Shaping a nanobody against a phage tail assembly protein

The target is a phage tail assembly protein from Desulfocurvibacter africanus, or possibly one domain of it. The site combines a mostly nonpolar patch of helix and loop with a more polar stretch of strands, and has charged side chains around it. The binder is a 122-residue nanobody.

Target sequence: MSDIRSITLDTPVDVDGQKTSQLSLRVSRKVRDRLAAARLARESYGREHGNEETEICLFAVLAGVPVQSIEELEIADYAKLQEAYAGDGFLSRSPSSGGPSSPSAATQAGD

Starting nanobody: EVQLQASGGGFVQPGGSLRLSCAASGSTSKLYNVGWFRQAPGKEREFVSAINNYYEDESYYADSVKGRFTISRDNSKNTVYLQMNSLRAEDTATYYCAPLAGLNFGGEYDYWGQGTQVTVSS

Residues are numbered sequentially along each chain, with no antibody numbering scheme. Every structure and binding outcome here is computed rather than measured.

At the start, the nanobody's CDR2 loop lays Tyr54 and Tyr55 around target Gly64 and Val65, while its Glu56 and Glu58 pair with target arginines. In CDR3, Leu103 rests on target Arg26 and Ala63, Asn104 hydrogen-bonds to the strand carrying Ser24, and Phe105 touches target Ile4. Each mutant is compared with the parent, the best design up to that point. Replacements are always in the nanobody.

Problem: Would you expect G102A with L103R to loosen the nanobody's hold on the target?

Solution: Yes, the predicted hold is far looser, with no reliable pose. The parent's Gly102 grazes target Ala63 through Val65, and its Leu103 lies against target Arg26. A methyl may crowd the first position, and an arginine may repel Arg26, but the effects cannot be separated. Both replacements are dropped.

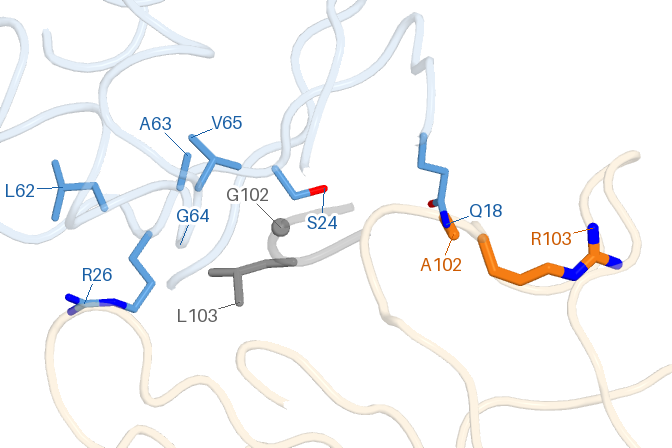
G102A and L103R overlaid on the parent's pose near target Arg26, Ala63 and Gly64, with old side chains gray, new ones orange and target residues blue. These views use one predicted model apiece and draw its polar contacts as dashes; a bond that most other predictions lack is treated as absent in the text.

Problem: Evaluate the effect of E56N with F105V on predicted affinity.

Solution: Predicted affinity decreases, and the pose becomes uncertain. Neutral asparagine cannot keep the salt bridge from nanobody Glu56 to target Arg39, and valine has less reach than Phe105 toward target Ile4. Either could matter, and the parent stays.

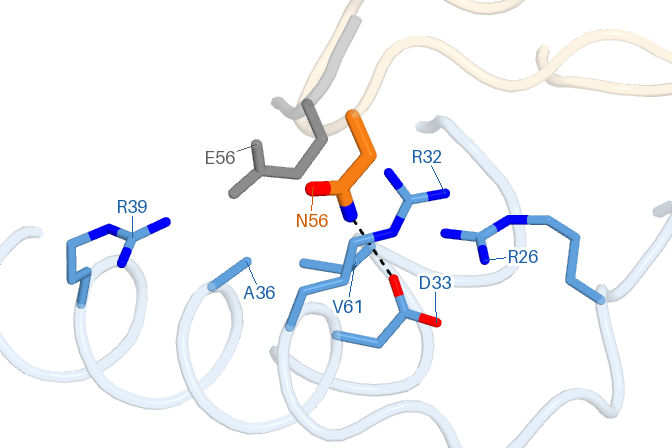
E56N beside target Asp33, Ala36 and Arg39.

Problem: Is predicted binding lower or higher after E56Y with E58I?

Solution: Higher, in the model. Position 56 gives up its salt bridge to target Arg39, but the tyrosine packs against target Arg26 and Val61 and hydrogen-bonds to Asp33 and the Arg32 backbone. Nanobody Ile58 still leans on Arg26, losing a salt bridge but also removing a negative charge near Asp33. Better packing and less repulsion plausibly outweigh the lost ion pairs. The two replacements share the credit, and this mutant becomes the parent.

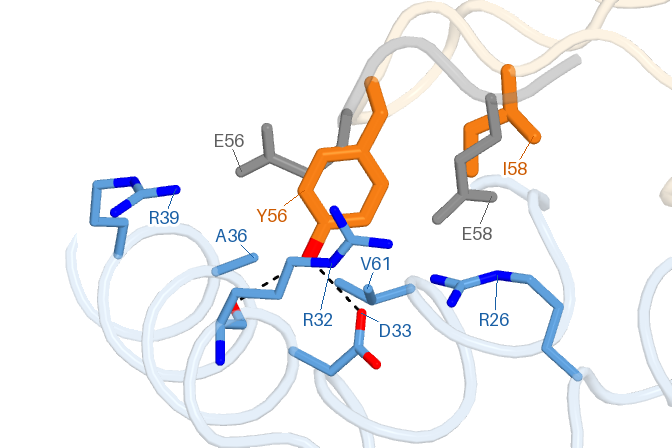
E56Y and E58I among target Arg26, Arg32, Asp33 and Val61.

Problem: Is the F105Y mutant predicted to bind more tightly than the parent?

Solution: No, predicted binding is far weaker. The parent's Phe105 sits against target Met1 and Ile4, whereas the tyrosine finds no lasting contact. Nanobody Leu103 also loses Ile4, and the CDR2 contacts shift. The added hydroxyl may be a poor match for these greasy neighbors, so Phe105 stays.

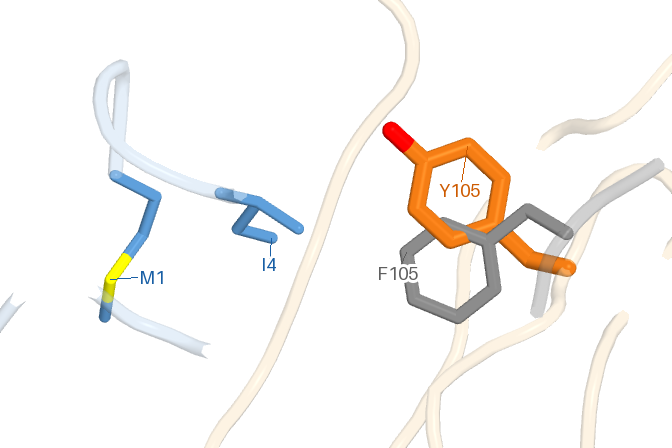
F105Y with target Met1 and Ile4.

Problem: What is the expected binding outcome of I58W?

Solution: Probably diminished binding. Tryptophan rests on target Arg26 just as isoleucine does, adding no new partner. Meanwhile nanobody Asn52 and Tyr55 stop packing against target Gly64, and Tyr56 loses its bond to the target's Arg32 backbone. The bulky ring seems to unsettle the rest of CDR2, and Ile58 is kept.

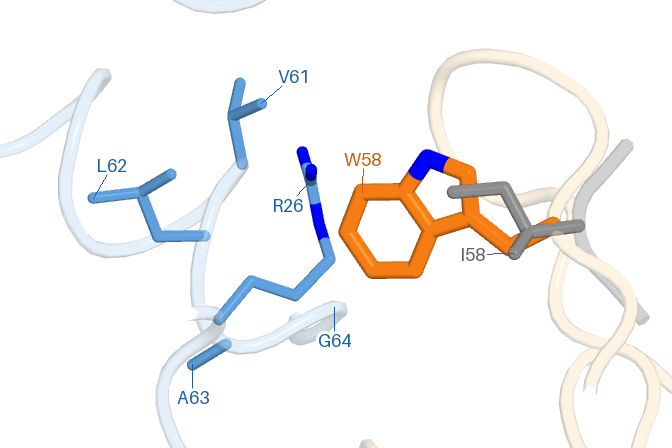
I58W near target Arg26, Val61 and Gly64.

Problem: Would you expect Y55H with Y56F to loosen the hold?

Solution: Yes, the modelled hold loosens. His55 keeps target Leu40 and Val61 and bonds to the backbone of Ala60 and Val65, but covers less of the patch than tyrosine. Phe56 touches only target Ala36, and the bonds to Asp33 and the Arg32 backbone are gone. Either change could be responsible, and both tyrosines stay.

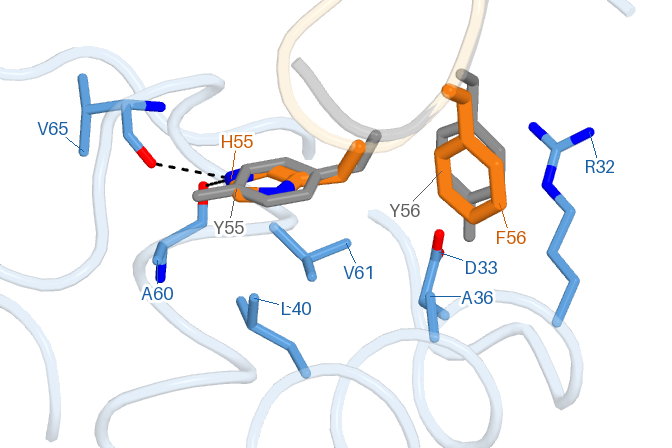
Y55H and Y56F with target Asp33, Ala36, Leu40 and Val61.

Problem: Evaluate the effect of L103Y on predicted affinity.

Solution: Predicted affinity increases. The tyrosine retains the leucine's packing on target Ile4, Arg26 and Ala63, extends to Gly64, and adds a hydrogen bond to Arg26. A broad ring with a polar tip seems well suited to a spot that mixes nonpolar surface with an arginine. Tyr103 passes into the new parent.

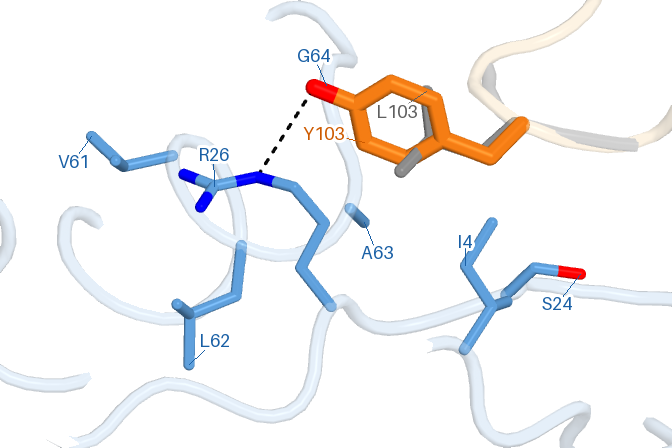
L103Y among target Ile4, Arg26, Ala63 and Gly64.

Problem: Is predicted binding lower or higher after P99L?

Solution: Much lower, and the model finds no dependable pose. Nanobody Pro99 only brushes target Gln18, so its contacts do not explain the drop. Proline restricts the backbone and may set the shape of CDR3 from its base. The parent is unchanged.

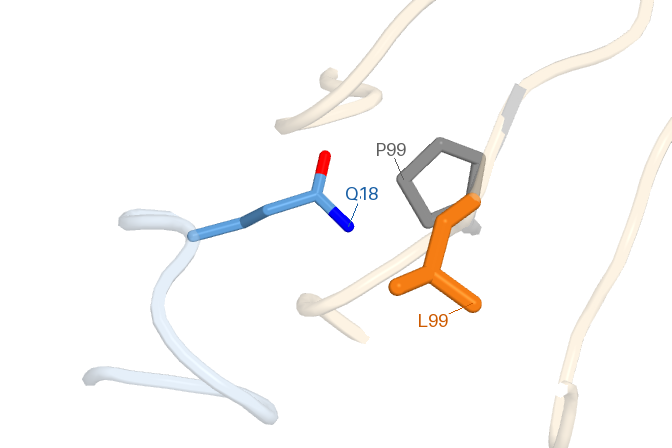
P99L overlaid on the parent's pose near target Gln18.

Problem: Does the P99M mutant bind more tightly than the parent in the model?

Solution: No, predicted binding is far weaker, again without a convincing pose. Flexible, unbranched methionine fares as poorly as leucine, which suggests that proline's compact, rigid ring matters more than its faint contact with target Gln18. Pro99 stays.

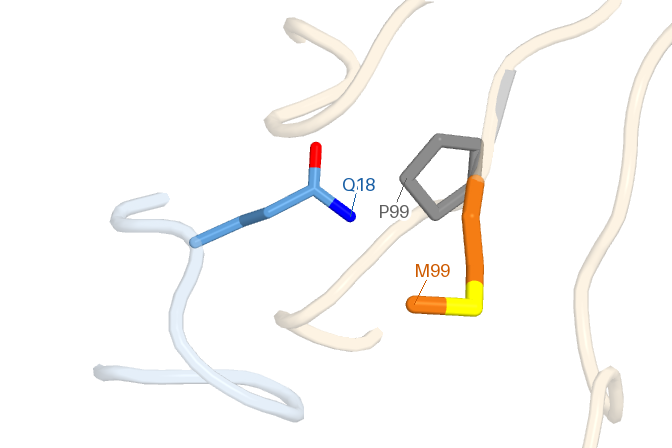
P99M overlaid on the parent's pose near target Gln18.

Problem: What is the expected binding outcome of Y55W with Y56E?

Solution: Probably much diminished binding. Trp55 still covers target Leu40, Ala60, Val61 and Val65, and trades Gly64 for Pro66. Glu56, however, loses the tyrosine's packing and hydrogen bonds around target Arg32 and Asp33, and puts a negative charge beside that aspartate. The contacts point to position 56, though neither replacement is tested alone. Both are discarded.

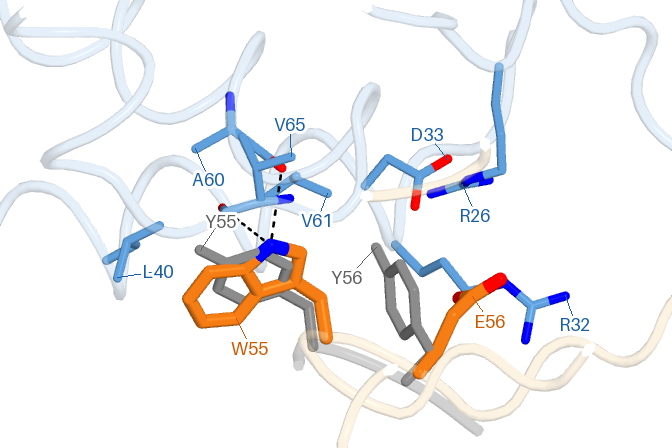
Y55W and Y56E with target Arg32, Asp33, Leu40 and Val65.

Problem: Would you expect Y55S to loosen the hold?

Solution: Yes, the predicted hold loosens greatly, and no pose is trustworthy. The parent's Tyr55 spans target Leu40, Ala60, Val61, Gly64 and Val65 and hydrogen-bonds to the Val65 backbone. Serine has a hydroxyl but is probably too short to fill this space or reach that partner. Tyr55 remains.

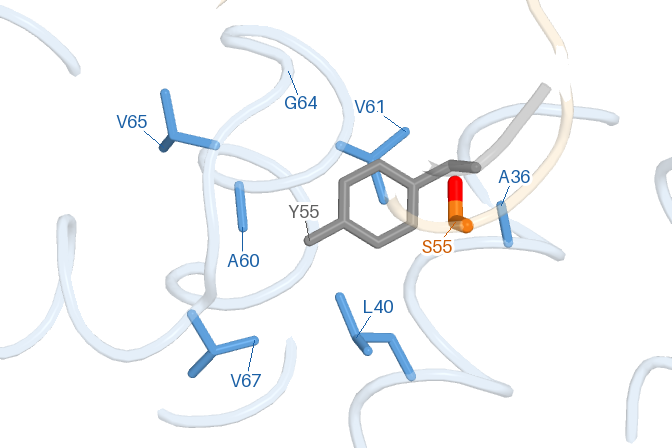
Y55S with target Leu40, Ala60, Val61 and Val65.

Problem: Evaluate the effect of N52E on predicted affinity.

Solution: Predicted affinity falls sharply, leaving the pose unresolved. Nanobody Asn52 fits against target Gly64 and hydrogen-bonds to its backbone. Glutamate is longer, charged and unable to donate a hydrogen bond, any of which could spoil such a close fit. Asn52 is kept.

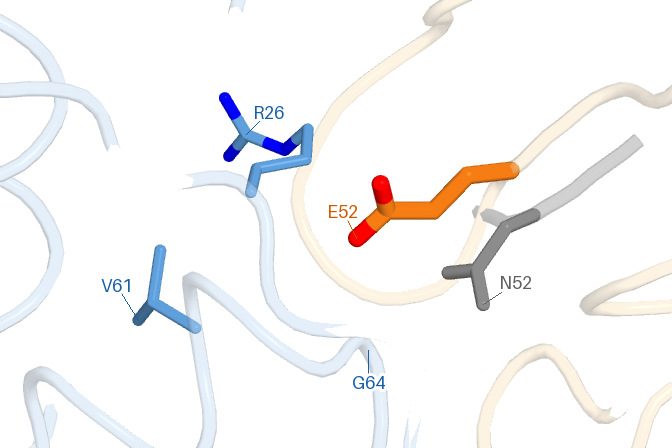
N52E near target Arg26, Val61 and Gly64.

Problem: Is predicted binding lower or higher after Y55D?

Solution: Far lower, with no credible pose in the model. Aspartate removes the ring and would bring a charge to target Leu40, Val61 and Val65, where shedding water is likely to be costly. Since neutral serine also does badly, charge is probably only part of the story. The parent stands.

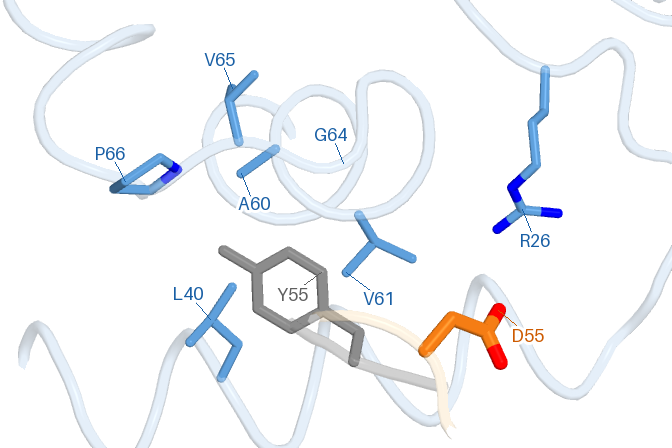
Y55D overlaid on the parent's pose near target Leu40, Val61 and Val65.

Problem: Is the Y55M mutant predicted to bind more tightly than the parent?

Solution: No, predicted binding is much weaker, and the pose is again uncertain. Methionine is nonpolar, but lacks the flat ring and the hydrogen bond that tyrosine offers the target's Val65 backbone. Only the mutants with a ring at position 55 keep a defined pose, so shape and hydrogen bonding seem to count alongside greasiness. The tyrosine stays.

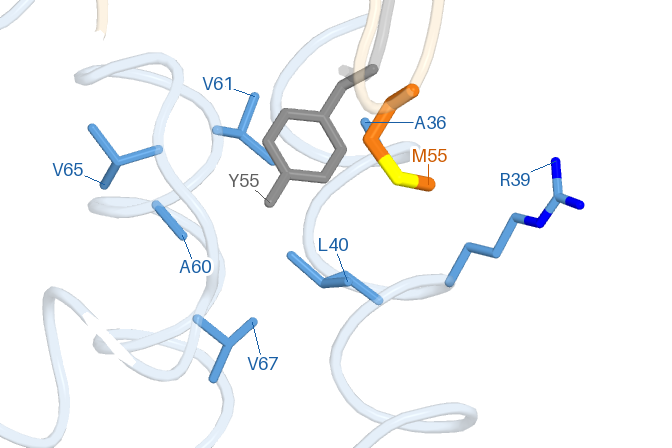
Y55M with target Leu40, Ala60, Val61 and Val65.

Problem: What is the expected binding outcome of Y54L?

Solution: Probably improved binding. Leucine keeps the packing on target Val65 and Pro66, while giving up Gly64 and the tyrosine's hydrogen bond to target Asp16. Nanobody Tyr32, in CDR1, now packs against Asp16 and bonds to it instead. The smaller side chain may make room for this handover. Leu54 joins the parent.

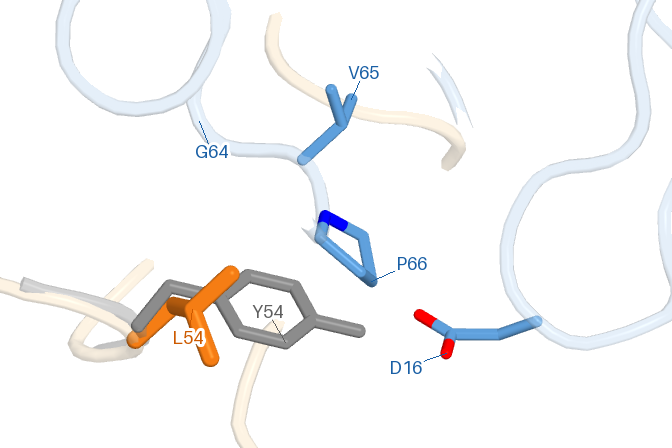
Y54L with target Asp16, Val65 and Pro66.

Problem: Would you expect Y56T with Y103L to loosen the hold?

Solution: Yes, the modelled hold is far looser. Thr56 hardly reaches the target, where tyrosine packs on Arg32 and Ala36 and bonds to Asp33. Leu103 keeps target Arg26 and Ala63 but loses Leu62 and Gly64. Farther off, nanobody Tyr32 releases target Asp16, and Phe105 leaves Ile4. The earlier L103Y result suggests that position 103 accounts for some of the loss, and neither replacement is kept.

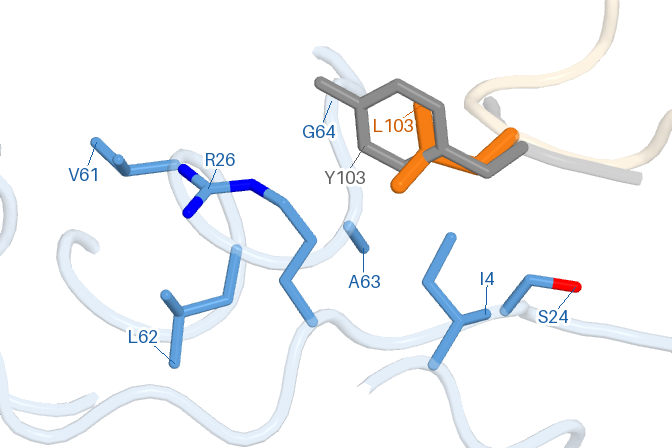
Y103L among target Arg26, Leu62, Ala63 and Gly64.

The best design overall carries Y54L, E56Y, E58I and L103Y. It is predicted to bind far better than the starting nanobody, and its interface is modelled with confidence.

Final nanobody: EVQLQASGGGFVQPGGSLRLSCAASGSTSKLYNVGWFRQAPGKEREFVSAINNLYYDISYYADSVKGRFTISRDNSKNTVYLQMNSLRAEDTATYYCAPLAGYNFGGEYDYWGQGTQVTVSS

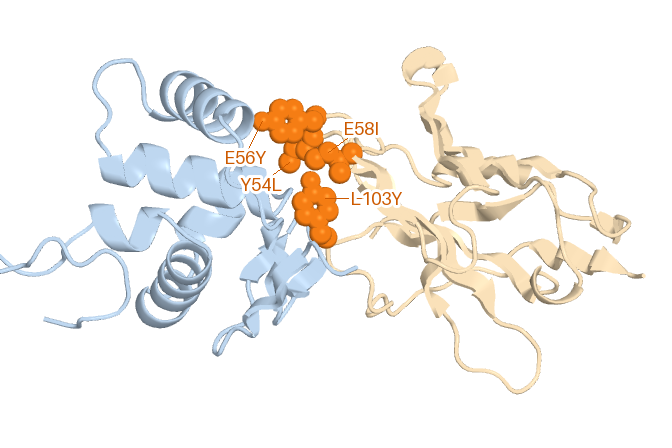
The final complex, with the target pale blue, the nanobody pale orange and the side chains that differ from the start as orange spheres.

So what does this target want? In CDR2, the predictions favor tyrosine at 55, covering the target patch of Leu40, Ala60, Val61 and Val65, and a neutral asparagine at 52, bonding to the target's Gly64 backbone. Leucine at 54 suits target Val65 and Pro66, with nanobody Tyr32 attending to Asp16. Tyrosine at 56, reaching target Asp33, and isoleucine at 58, resting on Arg26, are favored as a pair over the original glutamates.

In CDR3, the predictions favor proline at 99, tyrosine at 103 against target Arg26 and Leu62 through Gly64, and phenylalanine at 105 against Met1 and Ile4. Nanobody Asn104 bonds to target Thr20, Gln22 and Ser24, but is never varied, so its importance is untested.

The predictions argue against negative charge near target Asp33, glutamate at 52, small or ringless side chains at 55, tryptophan at 58, giving up proline at 99, and a hydroxyl on the ring at 105. Overall they favor neutral, closely fitting side chains, with hydrogen-bonding groups placed where the target offers a partner.